Side-chain changes in a minibinder designed against flavodoxin

The target is flavodoxin from Bacillota.

Target sequence: MVEIVYWSGTGNTEAMASVIEKAVKDEGKEVECVCFENTDADSVAAHDVIIMGCPAMGAEVLEETVVQPFFDELKGKLSGKKVGLFGSYGWGTGEWMENWVAAVKEAGAVFIDPAVIVNGAPEDITDCTALGKAAAALA

Starting binder sequence: QKYTFEDFVRDVANGKLTEKDMLKYIKDNAEELRGKGVFKTREEQEKLTDKLLRKNGVTDEKEIEELIKLIQKQFYYGFNRD

In silico complex, binder last:
């Protein structure tokens, strides 16, 4: 089973999560897709294949009230897990995702390369679909 | 009669807007201003802002640099909210 957990403010990252979820289902694998607010670090860490989504916020940081504290707790539990990352941005160069990828790797996860970012809404779903397929292959 | 980015920079140069006012403008106009509309890159936005500040009478180089950074901050916080 693939665990997808995400945070979304205005819906762009949620739309990405839906594409990824559909791609996992289309590969014949079980998938759970939940918001960070509706789960906890122990529940997410119970899965071997995890995909996390968060948009760039402000000066290209993770969402600070829910996602950052969640990830701070989760990262000690990621060693050996297969982890993919995704998110939407409105402005910048992708720095938040570069930093997040580095933190996931430092935590000892097997990173599902590449992270998927889009500017705004995910009109071209190719990269999100590829991430879901890659995660399903590892499940 | 539309309020434009040039009008925004003029109002910044004339000291008429708080940071809250600037952020509200960026949020309210995000679709028009962001990468598929007016600006594709930070560099393009900074270059135009520099030109418009000078056009509106800001001549001190340090003040120009500070105002460019202040406006760029509003783009980051106005656009990066998902």
């Amino acid at each position: 089973m693939v665990e997808i957990v995400y945070w979304s403010g205005t819906g762009n990252t949620e739309a990405m999560a839906s594409v990824i979820e559909k791609a996992v289902k289309d590969e014949g694998k079980e998938v759970e897709c939940v918001c960070f607010e509706n789960t906890d670090a122990d529940s997410v860490a119970a899965h071997d294949v995890i995909i996390m989504g968060c948009p760039a916020m402000g000066a290209e940081v993770l969402e600070e009230t829910v996602v950052q504290p969640f990830f701070d707790e989760l990262k000690g539990k990621l060693s050996g897990k297969k982890v993919g990352l995704f998110g939407s941005y409105g402005w910048g160069t992708g720095e938040w995702m570069e930093n997040w990828v580095a933190a996931v790797k430092e935590a000892g996860a097997v990173f599902i390369d590449p992270a998927v970012i889009v500017n705004g809404a995910p009109e071209d779903i190719t990269d999100c679909t590829a991430l879901g397929k890659a995660a399903a292959a590892l499940a | 009669q539309k309020y434009t980015f040039e009008d925004f920079v003029r109002d910044v140069a004339n000291g008429k807007l708080t940071e809250k006012d600037m952020l509200k403008y960026i949020k309210d106009n995000a679709e028009e201003l962001r990468g598929k509309g007016v600006f594709k890159t930070r560099e393009e936005q900074e270059k135009l802002t520099d030109k418009l500040l000078r056009k509106n009478g800001v001549t001190d180089e340090k003040e120009i640099e500070e105002l460019i950074k202040l406006i760029q901050k509003q783009f980051y916080y106005g656009f990066n909210r998902d």

All structures and binding effects described here are computer predictions, not measurements.

The first trial makes four changes to the starting binder, which serves as the reference: G35E, D50E, N80S and R81Y. G35 and D50 have no steady contact with the target, and R81 only grazes it. N80 lies against target A56, M57, G58 and W91 and hydrogen-bonds to the backbone of G58, G90 and W91. The variant ranks far worse, and no reliable complex is predicted. A serine is probably too short to make the bonds of N80, although the other changes may share the blame.

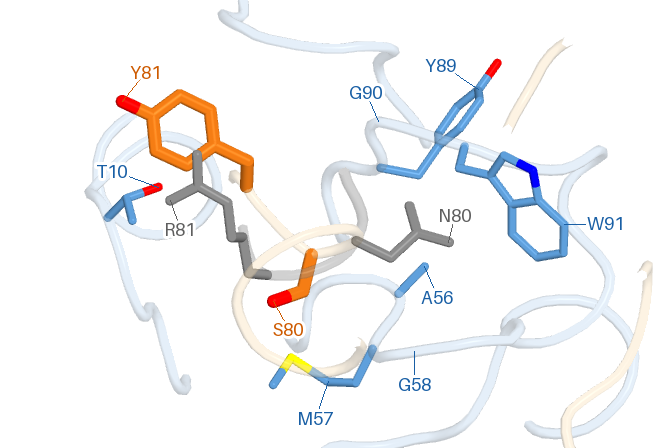
Binder changes N80S and R81Y near target M57, G58 and W91, with old side chains in gray, new ones in orange and target residues in blue. Each close-up shows one of several predicted models, with close polar atoms joined by dashes; the text follows the consensus of the predictions, so the two can differ.

The second trial pairs R34I with D82E. R34 brushes target G90, N119 and G120. D82, the binder's last residue, sits in the target loop running from S8 to T13, where it hydrogen-bonds to both side chains and backbone. The pair is predicted to destabilize the complex severely, and the binder has no dependable placement. Glutamate keeps the charge but adds a carbon, which may be more than the loop can hold. The loss of R34 could also contribute.

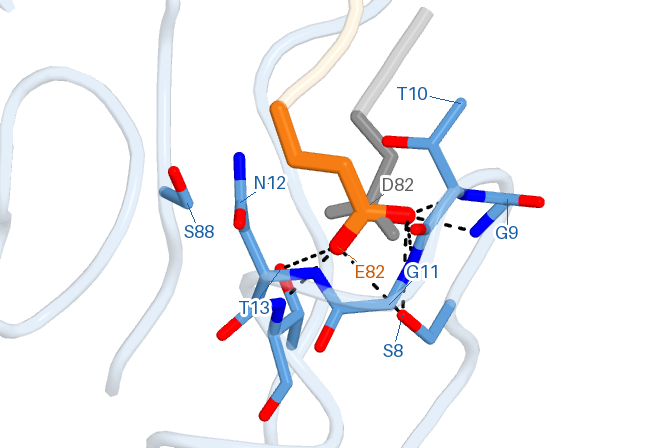
Binder change D82E beside target residues S8 to T13.

The third trial tests D50E alone, at a site in the binder's third helix that has no lasting contact with the target. The ranking is essentially unchanged, and the starting design remains the reference. E50 also stays clear of the target, while binder R34 picks up a hydrogen bond to target N119. D50E by itself is therefore unlikely to explain the first trial.

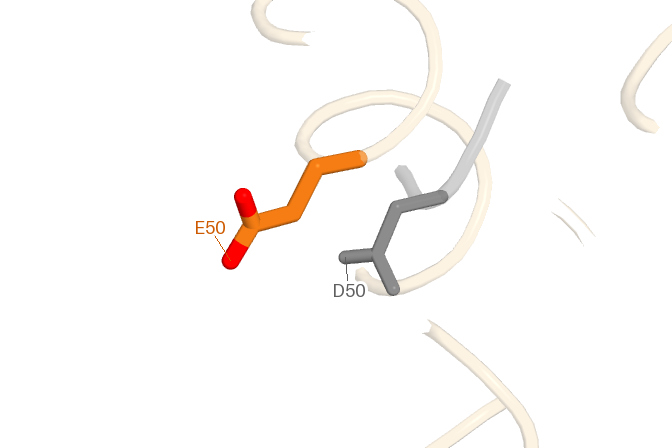
Binder change D50E, with no target residue close enough to be drawn.

In the fourth trial, D82G removes the side chain that bonds to target S8, T13 and the loop backbone between them. This design ranks better and becomes the reference. G82 hydrogen-bonds through its own backbone to target G9 and T10, and the bond from binder R34 to target N119 appears again. The contacts alone do not explain the gain, since many are lost. One possibility is that burying a charged side chain costs more than its bonds repay, whereas glycine lets the chain end settle against the loop with little strain.

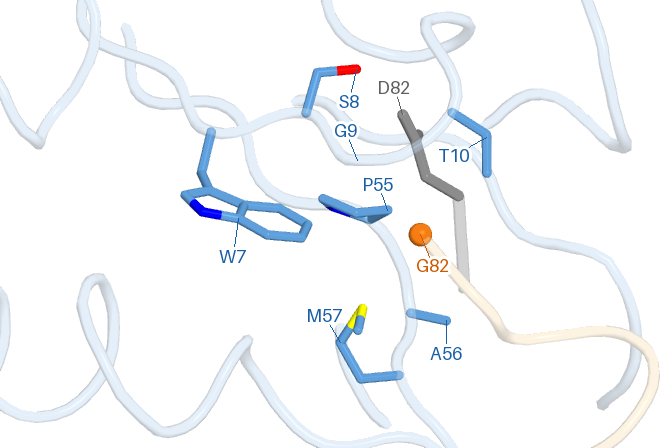
Binder change D82G near target S8, G9, T10 and P55.

The fifth trial combines T41V, Y76I, F79M and N80M. T41 barely reaches target W91. In the binder's fourth helix, Y76 covers target G58, A59, E60, W91 and G92, and F79 rests on G90 and W91, while N80 ties the following loop to the target backbone. Affinity is expected to fall sharply, and no trustworthy pose emerges. Two aromatic rings and a hydrogen-bonding amide disappear together, so no single loss can be held responsible.

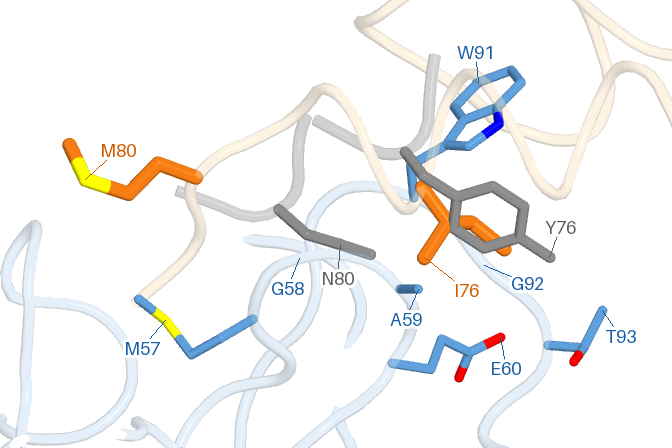
Binder changes N80M and Y76I near target residues M57 to E60 and W91.

The sixth trial introduces N80Y and G82D. In the reference, N80 bonds to the backbone of target G58, G90 and W91, and G82 to G9 and T10. The result ranks far lower, with no convincing arrangement of the two proteins. Aspartate at position 82 was compatible with a defined complex in the starting design, so suspicion falls mainly on the tyrosine, which is bulky and cannot reproduce the bonds of a compact amide.

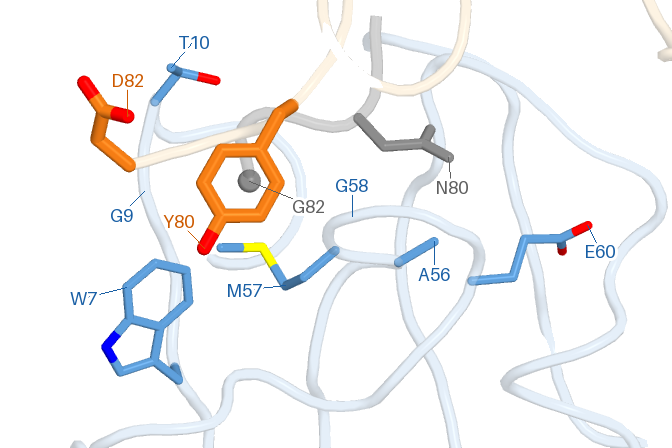
Binder changes N80Y and G82D near target G9, T10, M57 and G58.

R42F and Y76H make up the seventh trial. R42 is at this stage only loosely in touch with target W91 and T93, whereas Y76 spans G58 to E60 as well as W91 and G92. The variant ranks worse. F42 packs against target W91, G92 and T93, and H76 gains a hydrogen bond to E60 but no longer covers G58 or G92. The smaller, more polar ring may give up more than the new bond returns, though the phenylalanine could also be at fault.

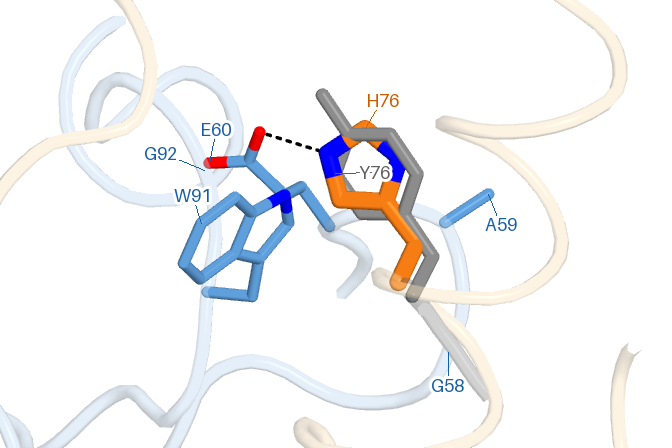
Binder change Y76H among target G58, A59, E60, W91 and G92.

The eighth trial makes Q45Y in the binder's third helix and F75I in its fourth. Both original side chains lie against target W91. Together the changes are predicted to stabilize the complex, and this design becomes the reference. Y45 and I75 each keep the contact with W91, while binder N80 stops packing against it. A tyrosine offers the tryptophan a broader, less polar surface than glutamine does, and isoleucine may fit well alongside it, but the two contributions cannot be separated.

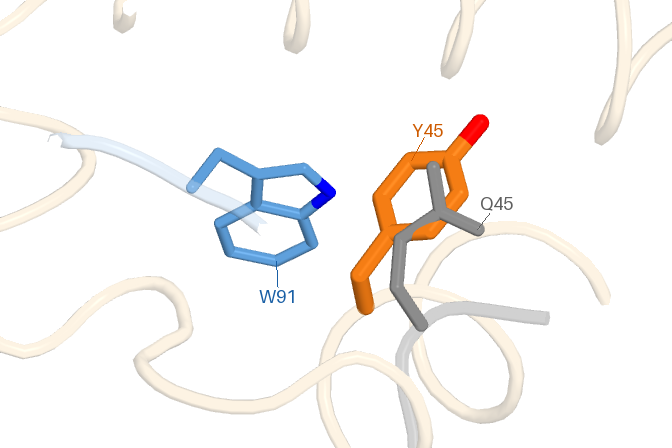
Binder change Q45Y next to target W91.

The ninth trial brings together R42T, Y77F, F79W and R81I. Y77 rests on target G58 and A59, and F79 on G90 and W91. The arginines make only glancing contact, R42 with W91 and T93, and R81 with T10, A56 and M57. This combination ranks higher, and all four changes pass into the new reference. T42 now packs against target W91 and G92, and I81 against T10, while F77 and W79 keep their predecessors' partners. Replacing long, flexible, charged side chains with compact branched ones plausibly firms up the edge of the interface, and tryptophan offers a larger face to the target. The credit belongs to the set as a whole.

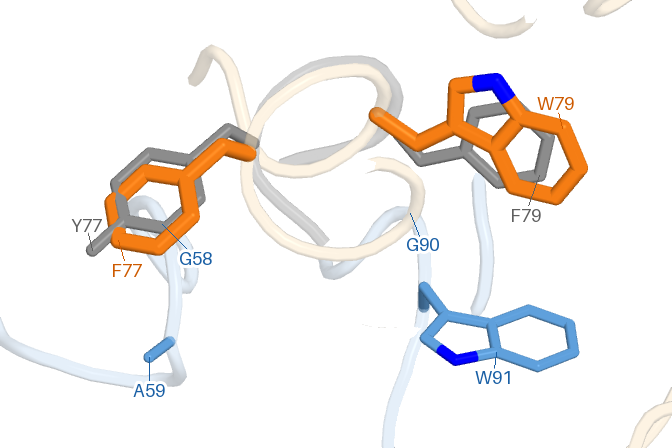
Binder changes Y77F and F79W against target G58, A59, G90 and W91.

The tenth trial consists of R34Q and V38I. R34 by now hydrogen-bonds to the backbone of target G90, and V38, in a binder loop, has no regular target partner. The pair is expected to reduce affinity greatly. Q34 still bonds to G90 and also packs against it, and I38 stays off the target. Elsewhere, however, binder T42 loses target G92 and binder F77 loses target A59. This suggests a shift in how the binder sits, though the contacts do not reveal which change causes it.

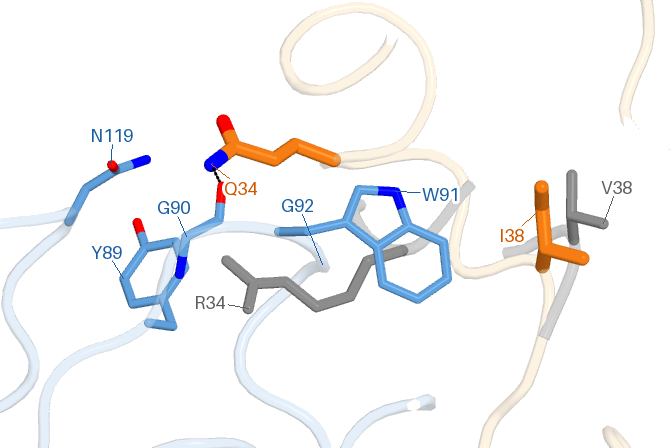
Binder changes R34Q and V38I near target G90, W91 and N119, with the old binder laid onto the new pose.

In the eleventh trial, G82Q adds a side chain where glycine meets target G9 and T10 through backbone bonds alone. The design ranks much worse. Q82 keeps the backbone pairing, hydrogen-bonds to target T10 and N12 and packs against Y89, and binder Y76 gains a bond to target E60. These extra contacts do not account for the drop. Since glutamine is neutral, charge cannot be the whole difficulty at this position, and the cost of fitting a polar side chain into the loop is a more general explanation.

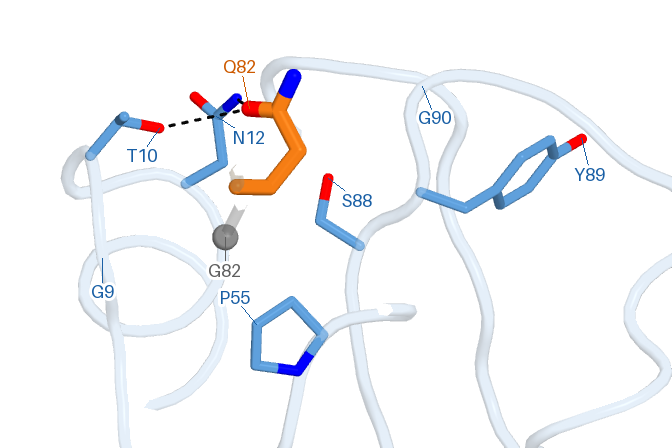
Binder change G82Q near target G9, T10, N12 and Y89.

The twelfth trial applies G82D alone, returning the starting residue to the position where glycine pairs with target G9 and T10. A large destabilization of the complex is predicted. D82 rebuilds its hydrogen-bond network from target S8 to T13 and packs against P55, yet the glycine version stays well ahead. This agrees with the fourth trial and suggests that these bonds do not repay the cost of confining the side chain and stripping it of water.

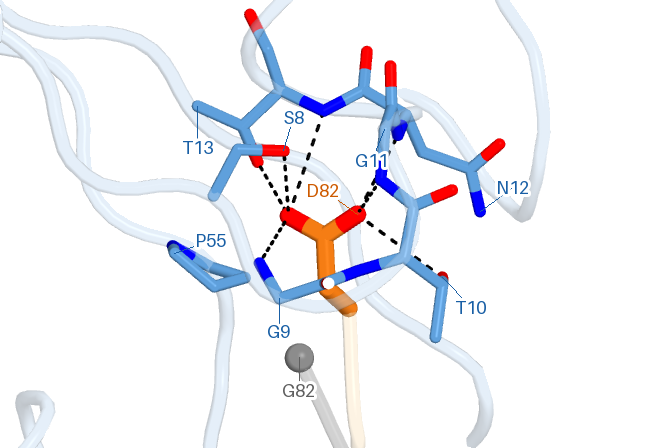
Binder change D82 in place of G82, with target residues S8 to T13 and P55.

The thirteenth trial is the single change N80D. The asparagine lies on target A56, M57 and G58 and bonds to the backbone of G58, G90 and W91. The variant falls far lower in the ranking and yields no credible complex. Aspartate has almost the same shape, so size is an unlikely cause. An amide can both donate and accept hydrogen bonds, whereas a carboxylate only accepts them and would be repelled by backbone carbonyls. A need for this amide would also fit the earlier variants carrying serine, methionine or tyrosine here.

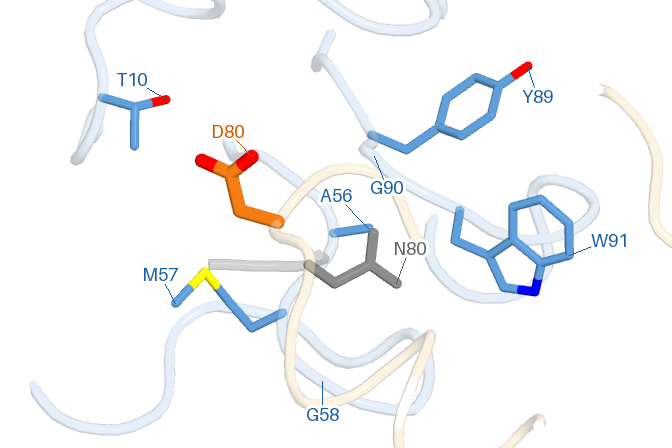
Binder change N80D near target G58, G90 and W91, with the variant laid onto the earlier design's pose.

The fourteenth trial, Y76S, replaces the ring that stretches from target G58, A59 and E60 across to W91 and G92. Expected affinity is greatly reduced. S76 only skims G58, A59 and W91, and its binder neighbor F77 loses contact with A59. Serine retains a hydroxyl but has neither the reach nor the surface of tyrosine. A broad ring seems necessary to bridge these two target loops, in keeping with the weaker coverage by histidine.

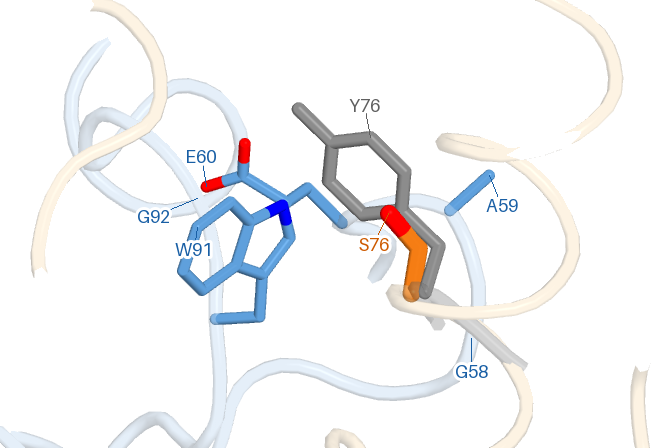
Binder change Y76S near target G58, A59, E60, W91 and G92.

In the fifteenth trial, I75V removes one carbon from a side chain that leans on target W91. The design ranks far worse, and the binder can no longer be placed with confidence. Phenylalanine and isoleucine both support a complex at this position, so valine may be too short to complete the nonpolar wall around W91. The effect is surprisingly large for so small a change, and without a reliable structure the reason stays tentative.

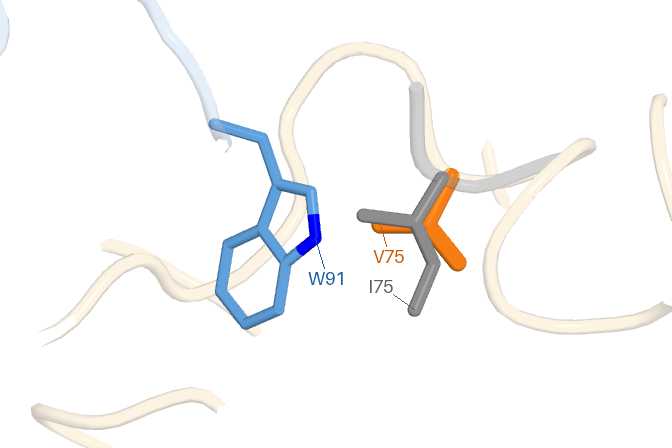
Binder change I75V beside target W91, with the variant laid onto the earlier design's pose.

The sixteenth trial couples T42E with Y45F in the binder's third helix. Both original residues touch target W91, and T42 also reaches G92. This variant ranks lower. E42 and F45 still pack against W91, but the contact with G92 is gone. A long, charged side chain may suit position 42 less well than threonine does, particularly on an acidic target. The missing hydroxyl at position 45 may matter too, although Y45 shows no hydrogen bond to the target.

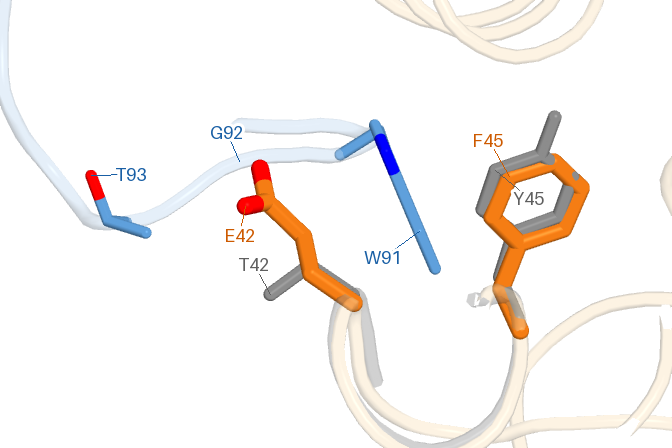
Binder changes T42E and Y45F near target W91, G92 and T93.

The seventeenth trial makes Q72Y and Y76R in the binder's fourth helix. Q72 both hydrogen-bonds to target W91 and packs against it, and Y76 bridges W91 and the loop around A59. The changes are predicted to destabilize the complex strongly, leaving no well-defined pose. Arginine might in principle pair with target E60, but it lacks the rigid ring of tyrosine. A tyrosine at position 72 may in turn crowd W91, and either change could be sufficient.

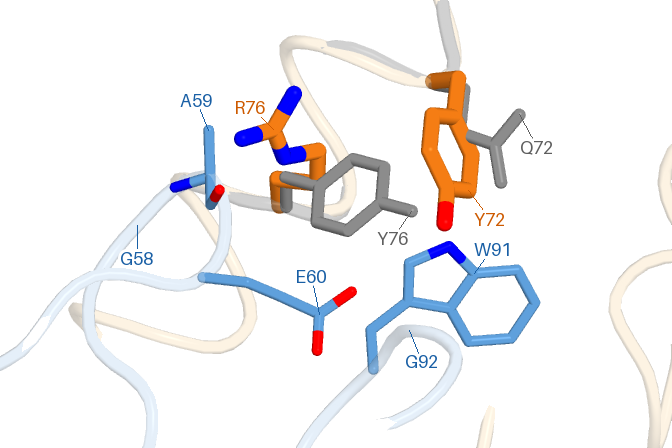
Binder changes Y76R and Q72Y near target A59, E60 and W91, with the variant laid onto the earlier design's pose.

The eighteenth trial joins R34G to N80Y. Both original residues bond to the backbone of target G90, and N80 also bonds to G58 and W91. The design ranks much lower and gives no reliable complex. This matches every other replacement of N80, although glycine also removes the side chain of R34 and may loosen the binder's second helix.

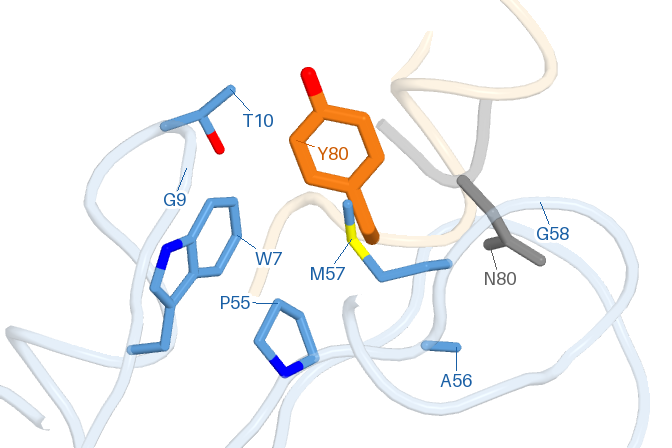
Binder change N80Y near target P55, A56, M57 and G58.

The nineteenth trial tests Q72M alone, at the glutamine that packs against and hydrogen-bonds to target W91. A steep loss of affinity is predicted, with no dependable pose. Methionine is similar in length and could offer nonpolar contact, but it is a poor hydrogen-bond partner. The glutamine's bond probably helps to position W91 among the surrounding nonpolar residues, which would also fit the result for the variant carrying Q72Y.

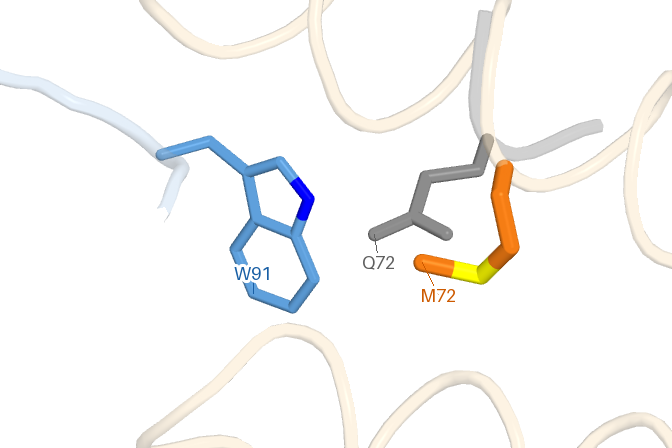
Binder change Q72M beside target W91, with the variant laid onto the earlier design's pose.

The best design overall is the one from the ninth trial, which carries R42T, Q45Y, F75I, Y77F, F79W, R81I and D82G. It ranks far better than the starting design, and its interface is predicted with confidence.

Final binder sequence: QKYTFEDFVRDVANGKLTEKDMLKYIKDNAEELRGKGVFKTTEEYEKLTDKLLRKNGVTDEKEIEELIKLIQKQIYFGWNIG

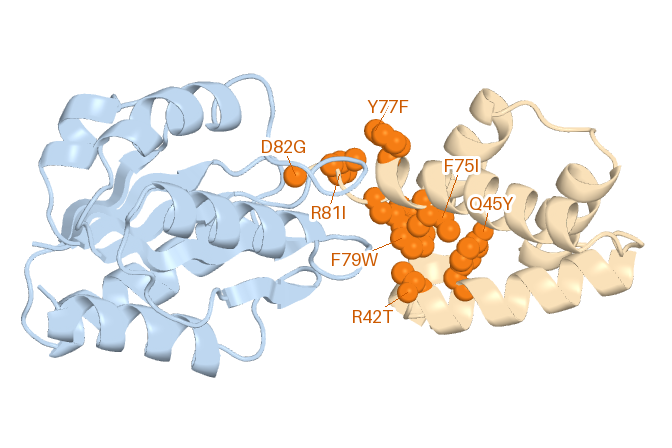
The whole final complex, with the target in pale blue, the binder in pale orange and the side chains that differ from the start as orange spheres.

The predictions favor a binder that encloses target W91 and grips the loops beside it. Binder F39, T42, Y45, I75, Y76 and W79 supply a largely aromatic and nonpolar enclosure, and Q72 adds a hydrogen bond that methionine cannot replace. Position 75 needs more bulk than valine provides. Position 76 does best with a tyrosine reaching across to target G58, A59 and E60, with F77 alongside. Position 80 calls for asparagine, whose neutral amide bonds to the target backbone. At the chain end, I81 rests on target T10, and position 82 favors glycine, which pairs with G9 and T10 through its backbone. R34 is worth keeping, although it is never changed alone, and the support for T42, Y45, F77, W79 and I81 likewise comes from combined changes.

The predictions disfavor shrinking the side chains at positions 75 and 76, replacing the amides at 72 and 80, and inserting aspartate or glutamine at 82, even when doing so adds hydrogen bonds.